The binder covers a greasy patch on the target with charges around its rim. Phe41, Phe99, Leu126 and Leu127 lie on strands, while Leu59, Pro60, Phe61, Leu95 and Phe129 sit in the loops around them. Glu42, Glu63, Asp96 and Lys97 add charge. The target is nuclear transport factor 2 from the fungus Clonostachys, and the binder is an antibody Fv with two chains, VH and VL. Both are numbered sequentially along the sequences shown. Every structure and every verdict on binding here is computed; none comes from an experiment.

Target: MAAPDIPTLVTQFVENHYLPDYDRNRGIISKYYHPQAMLTFESENHVGSEAIQAKLNSLPFQEIRHDKPNVRVQPSVTDGFVIALITGHFEASGLDKPFGFSQVFQLKVPDTLQADQFLICNDVFLLAF

Starting design, VH and VL: VH: EVQLQQSGAELVKPGASVKLSCTASGFTHRVYEMHWVKQRPEQGLEWIGRILPQEGYKKYDPKFQGKATITADTSSNSAYLQLSSLTSEDTAVYYCSRKDLLSPDDYWGQGTLVTVSA VL: DIQMTQSPSSLSASLGGKVTITCKASQDIKNFLAWYQHKPGKGPRLLIHYASKLQPGIPSRFSGSGSGRDYSFSISNLEPEDIATYYCLQSSSISTFGGGTKLEIK

The predicted pose of the binder on its target:
């Protein structure tokens, strides 16, 4: 029986769960966040999954679509956690062109090792040009 | 709170050029567009164009290509509208507007009157 | 080029009443439509974006609706401060203002 490959599971979380749900229904995205998670969105800090949901709901887009990202994964010094760097592009209603982004997650690895059960503890988001 | 301060009124002669400025203060977001809008006396609003200052990316209404040049200086938080080959049709109030791309925020300057008179 | 036809060009209405303003685009603008209030001596004020989304701090007596090429804007329970000129703005490609609607209240 092969052991799960954590980087592969994280890539599946980002590509198959987080980003598709973000694009389809951003109003439920807080389900992936720890209740005490922190989002740094550009220069703004938002603490707690409720505050994070409120910030993401305030974005002026109705439609958004992420392209397939590049994902790189590194173990955290804290056991059971990983760091994920995500880079890519997205299009959104009201924007003239695709924009690049960089995003860092600290993720708690689920005991179940199911890709849809990762929990975001820290999220740092920055537009890239 | 973001505030947009526009440069003072201009009285200029036909054929000349003028450069208007719009300076932002108190803003909290680094990614935004700067828009320029014209209003002739007793007329409606006309969109001139916009710039995304961090990339220099610009779009203009075709009516204003060759007439208007939009630039920005992120180090001074300023955007500029240059109008060339002025005629009486350019007499108007010119507004700048800032639209943050990642929030619903929309800000406007007070307007700058340009009067083109022989 | 997208043309915006705003109707009517002027309105007169009573305090506490309701008015409706329309904008028609020459092609589908996919809800990239905003409504602005403009008073003399001030910059325009954004009321509604994306056809129906109310800006923070704008009273709910302002509303927008529509899709495709046809859009409406309404003010209910008219107040004296609502005396202004109102504009739609499409932003599906370049931006284009409607011709404006001057509102007077009796």

In the starting model, VH does most of the work. Leu101 and Leu102 in its third loop (CDR-H3) cover the greasy patch. Arg30 pairs with target Glu42, Arg50 with Asp96, and Glu55 with Lys97. VL adds Phe32, against Ser93 and Gly94, and Tyr50, against Gln62.

Trial 1 combines three VH substitutions, His29→Phe, Leu101→Asp and Leu102→Phe, and is a poorer predicted binder than the starting design, which stays the best design so far. Leu101 had packed on target Leu95 and Phe99, and Leu102 on Phe41, Glu42, Phe61 and Leu127. The variant has no reliable modelled placement, so its new contacts are unknown. A charged Asp among greasy residues is a plausible problem, but the three changes can't be separated.

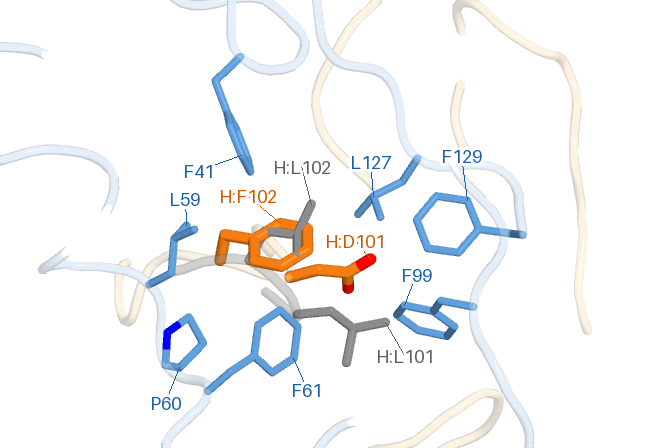
VH Leu101→Asp and Leu102→Phe near target Phe41, Phe61, Phe99 and Leu127, with the old side chains gray, the new ones orange and the target's residues blue. Here and below, any dashes link polar atoms that lie close in one sampled model; some don't hold up in repeat predictions, and the text doesn't count them.

Trial 2 pairs VH Arg30→Asn with VL Tyr50→Arg, and is predicted to diminish binding; neither substitution is kept. Arg30 had formed a salt bridge with target Glu42 and a hydrogen bond to the backbone of Leu127, while Tyr50 had packed on Gln62. Asn carries no charge, so it can't replace that salt bridge, which may be part of the loss. The model is too uncertain to show what either new residue does.

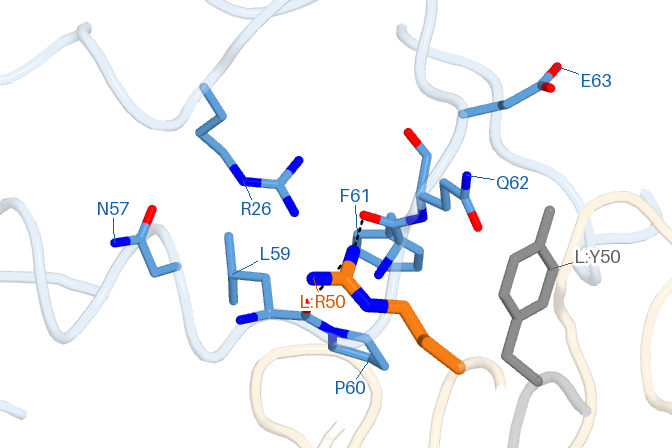
VL Tyr50→Arg near target Phe61, Gln62 and Glu63.

Trial 3 makes one substitution, VH Leu101→Ile, and is a better predicted binder, so it becomes the best design so far. Ile101 still packs on target Leu95 and Phe99, as Leu did. Elsewhere, VH Tyr57 now packs on Lys97 and VH Lys59 forms a salt bridge with Asp96, while the backbone hydrogen bond from VH Thr28 to Ser43 disappears. Ile is as greasy as Leu but branches closer to the backbone, a shape that may suit this spot.

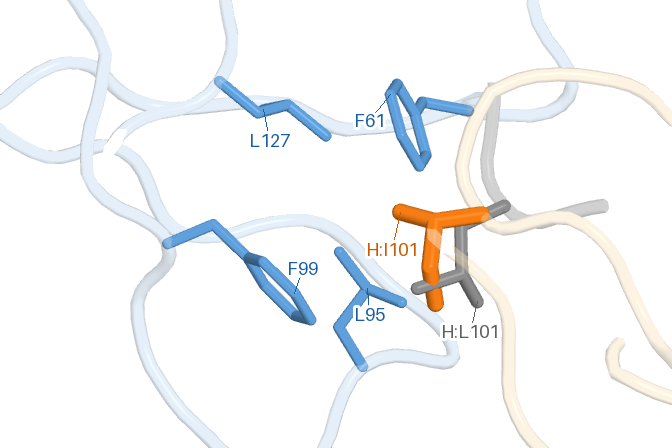
VH Leu101→Ile near target Leu95, Phe99 and Leu127.

In trial 4, VH Glu55→Asp is predicted to boost binding, and the design carries it forward. The shorter acid keeps both of the old contacts, the salt bridge with target Lys97 and the packing on Phe129. The negative charge is clearly retained, but the contacts don't show why the shorter version ranks higher.

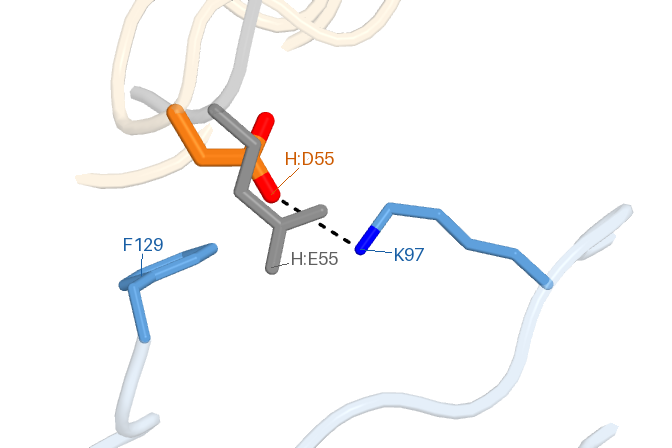
VH Glu55→Asp near target Lys97 and Phe129.

Trial 5 tests VH Tyr57→Leu, a far poorer predicted binder than the best design so far, which stands. Leu57 still packs on target Lys97, as Tyr57 did. VH Val31 gains packing on Phe99 and Lys59 on Asp96, but Asp55 loses its packing on Phe129. Touching Lys97 is evidently not enough; the loss of an aromatic, partly polar ring beside a positive charge may matter.

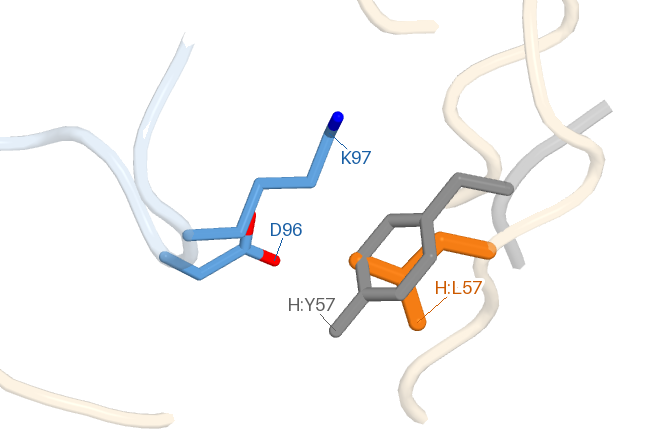
VH Tyr57→Leu near target Asp96 and Lys97.

Trial 6 brings in VH Lys59→Tyr and Leu102→Met together, and binding is predicted to diminish sharply, so both are dropped. Lys59 had sat lightly against target Asp96, and Leu102 had packed on Phe41, Phe61 and Leu127. Tyr lacks the positive charge that suits an acidic neighbor, but the blame can't be divided, and the new side chains have no dependable placement.

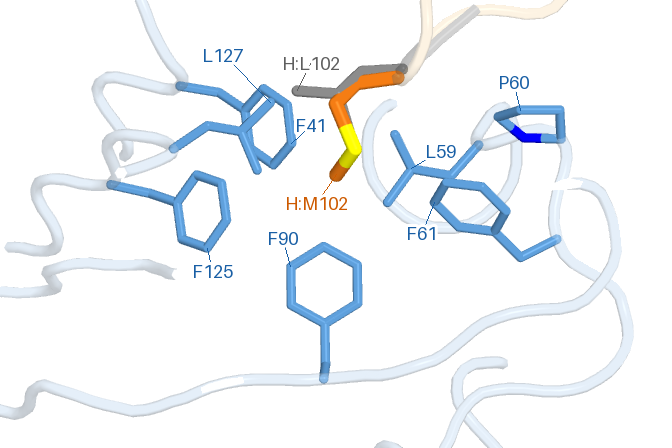
VH Leu102→Met near target Phe41, Phe61 and Leu127.

Trial 7 returns to position 57 with VH Tyr57→Ile, again a far poorer predicted binder, and Tyr57 remains. The model offers no trustworthy position for Ile57, so its contact with target Lys97 can't be judged. As with Leu, the substitution swaps an aromatic ring for a purely greasy chain, which fits the same inference.

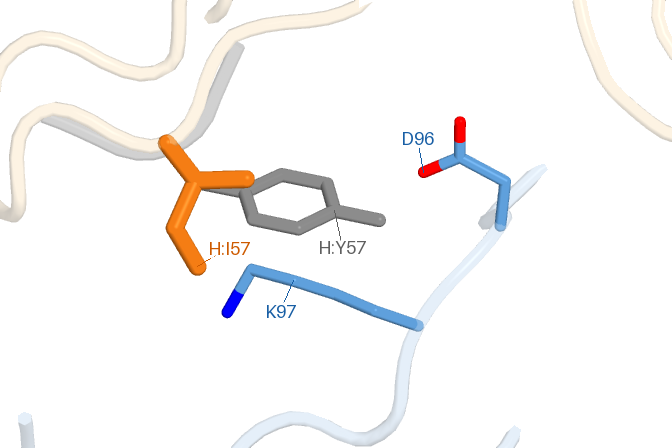
VH Tyr57→Ile near target Asp96 and Lys97.

Trial 8 joins VH Gln54→Glu to VH Tyr57→His, and the pair makes a better predicted binder, which becomes the best design so far. Glu54 keeps the packing on target Phe129, and His57 keeps the packing on Lys97. VH Lys59 now packs on Asp96 and hydrogen-bonds to its backbone, while VL Phe32 loses Gly94. His is aromatic and polar, like Tyr, which may be why it is tolerated here; which substitution helps remains open.

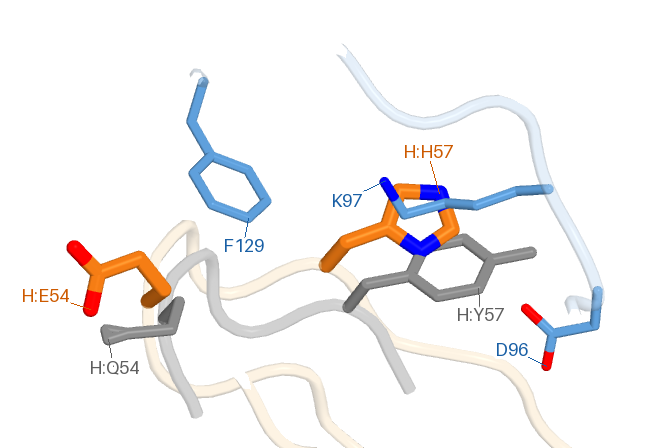
VH Gln54→Glu and Tyr57→His near target Asp96, Lys97 and Phe129.

Trial 9 combines VH Arg30→Pro, VH Leu102→Ile and VL Lys53→Phe, and is predicted to diminish binding by a wide margin; the best design so far is unchanged. Pro30 packs on target Phe129 but gives up the salt bridge with Glu42 and the hydrogen bond to Leu127. Ile102 actually touches more, adding Glu42 and Phe125, while Phe53 trades Gln62 for a slight contact with Asn57. The whole pose shifts, and VH His57 and Lys59 lose their holds on Lys97 and the Asp96 backbone. Losing the charge at position 30 may contribute, though the trial can't isolate it.

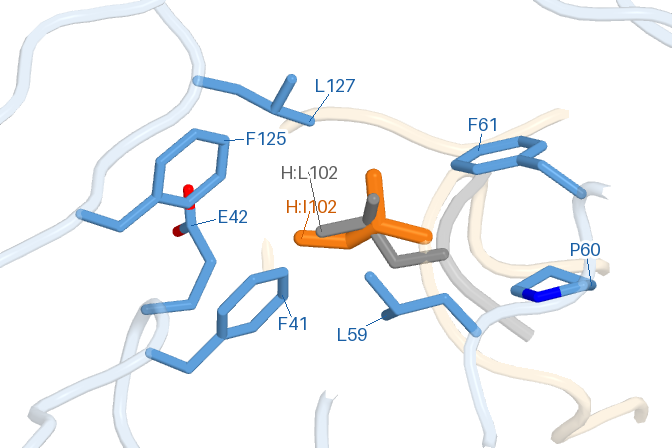
VH Leu102→Ile near target Phe41, Glu42, Phe61, Phe125 and Leu127.

In trial 10, VH Ile101→Met yields a far poorer predicted binder, and Ile101 stays. It had packed on target Leu95, Phe99 and Leu127. Met is greasy too, so greasiness alone doesn't seem to satisfy this position; its longer, more flexible chain may fit less well. No reliable model of Met101 exists to check this.

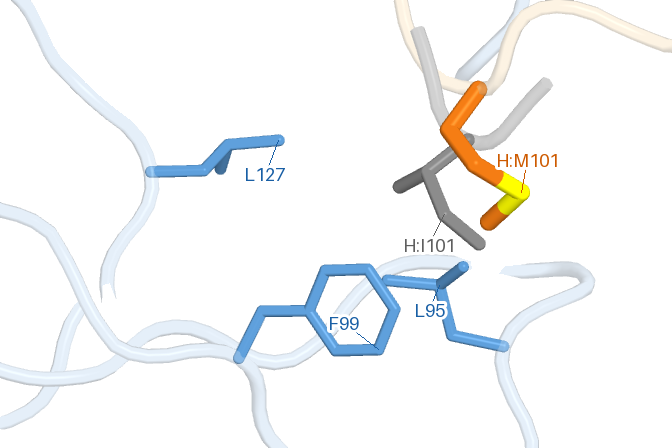
VH Ile101→Met near target Leu95, Phe99 and Leu127.

Trial 11 sets VH Leu52→Pro alongside VH Pro104→Val, and predicted binding falls steeply, so neither is adopted. Leu52 had packed on target Phe99 and Phe129, and Pro104 on Pro60. Pro at position 52 is smaller than Leu and stiffens the backbone, a possible cause, but the substitutions came together and the new contacts can't be read.

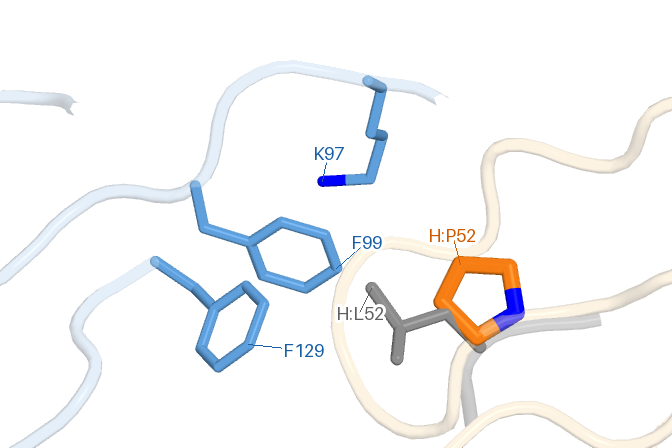
VH Leu52→Pro near target Lys97, Phe99 and Phe129.

Trial 12 pairs VH Leu52→Ile with VL Phe32→Val, and is a better predicted binder, now the best design so far. Ile52 keeps target Phe99 but loses Phe129, and Val32 still packs on Ser93. Both positions stay greasy, yet the contacts listed don't account for the improvement.

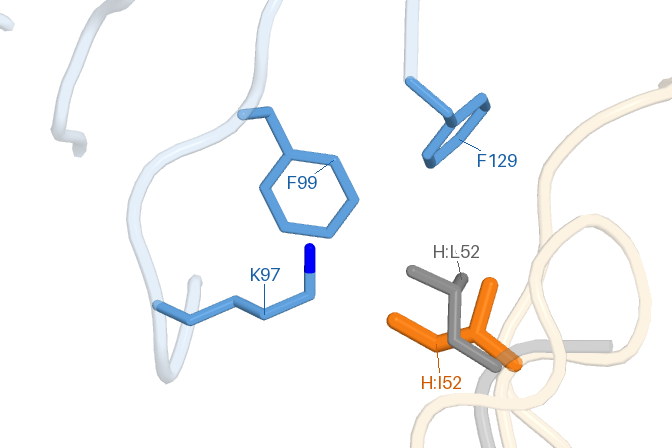
VH Leu52→Ile near target Lys97, Phe99 and Phe129.

Trial 13, VL Ser95→His, is predicted to leave binding about the same, and the best design so far keeps Ser95. That Ser had no steady contact with the target, whereas His95 forms a hydrogen bond to Asp96. A polar His suits an acidic partner, but this extra bond brings no predicted gain by itself.

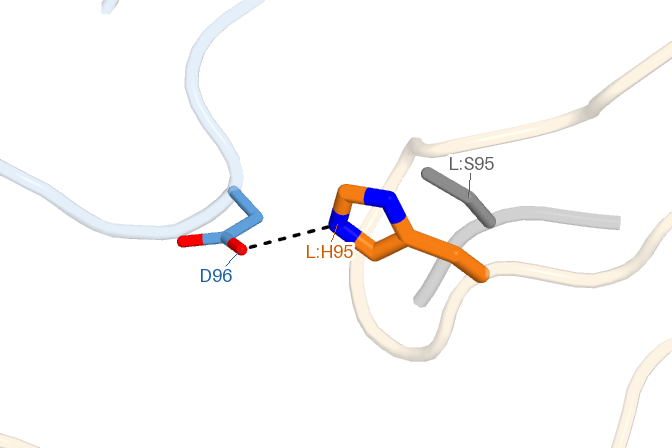
VL Ser95→His near target Asp96.

Trial 14 gathers VH Val31→Ala, VH Asp55→Glu and VL Ser95→His, and is predicted to boost binding; all three are carried forward. Ala31 touches target Leu127 and Phe129 only lightly where Val31 had packed, but VH Arg30 and Ile101 now pack on Phe129. Glu55 retains both the Lys97 salt bridge and the Phe129 packing, and His95 again bonds to Asp96. The smaller Ala may leave room for its neighbors, though the gain belongs to the set.

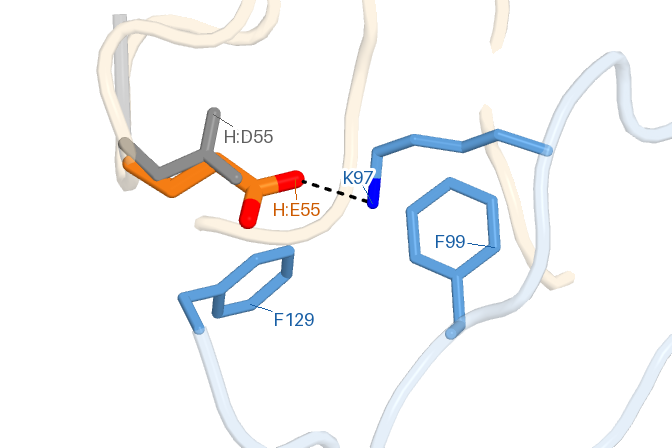
VH Asp55→Glu near target Lys97, Phe99 and Phe129.

Trial 15 tries VH Leu102→Asn with VH Ser103→Glu, a poorer predicted binder, so the design from trial 14 stands. Asn102 keeps target Phe41 but loses Phe61 and Leu127. Glu103 gains a salt bridge with Lys55 yet sits near the like-charged Glu44. VH His29 gains a hydrogen bond to Glu44 and Ala31 packs on Phe129, but Ile101 loses Leu95. A polar Asn is a poor match for a greasy pocket, which may outweigh the gains.

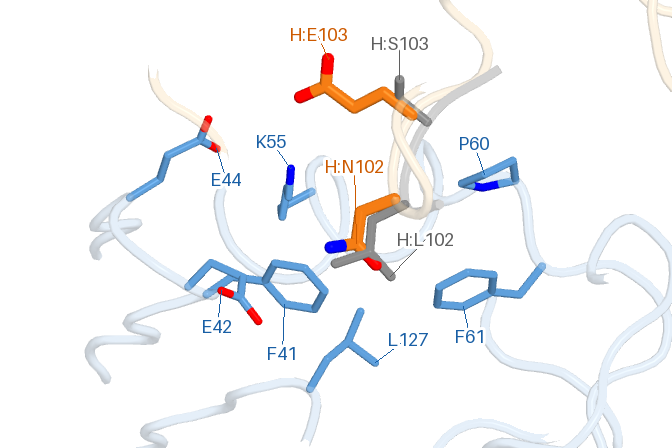
VH Leu102→Asn and Ser103→Glu near target Phe41, Glu44, Lys55, Phe61 and Leu127.

The overall best is therefore the design from trial 14, a far better predicted binder than the starting design.

Final design, VH and VL: VH: EVQLQQSGAELVKPGASVKLSCTASGFTHRAYEMHWVKQRPEQGLEWIGRIIPEEGHKKYDPKFQGKATITADTSSNSAYLQLSSLTSEDTAVYYCSRKDILSPDDYWGQGTLVTVSA VL: DIQMTQSPSSLSASLGGKVTITCKASQDIKNVLAWYQHKPGKGPRLLIHYASKLQPGIPSRFSGSGSGRDYSFSISNLEPEDIATYYCLQSSSIHTFGGGTKLEIK

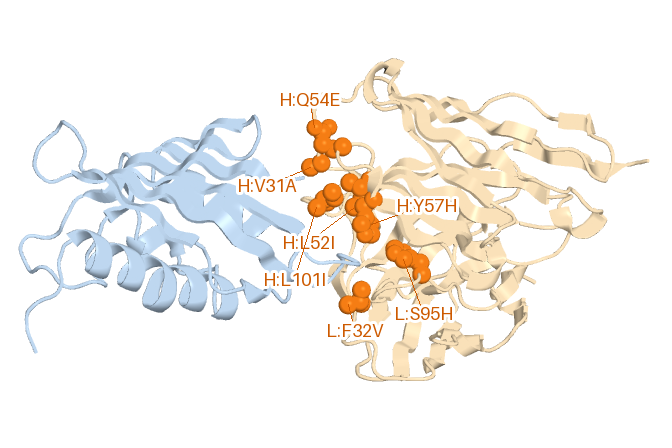
The whole final complex, with the target pale blue, the binder pale orange and the side chains that differ from the starting design shown as orange spheres.

What does this target want from a binder? The predictions favor a greasy VH center with charges matched around it. At position 101, Ile ranks above both Leu and Met against target Leu95 and Phe99. Leu102 is best left alone: designs with Phe, Met, Ile or Asn there all rank lower, though always with other substitutions. Position 52 seems to accept Ile, while Pro is a risk.

Around the rim, keep an acid at VH position 55 for Lys97; Glu and Asp both serve. Keep Arg30 for Glu42, and Arg50 and Lys59 for Asp96, remembering that Arg50 was never varied and the others changed only in combinations. Position 57, beside Lys97, favors Tyr or His and clearly disfavors Leu and Ile. VL His95 adds a bond to Asp96 but no predicted benefit alone. Above all, a contact gained is not a predicted improvement earned: several lower-ranked designs gained contacts too.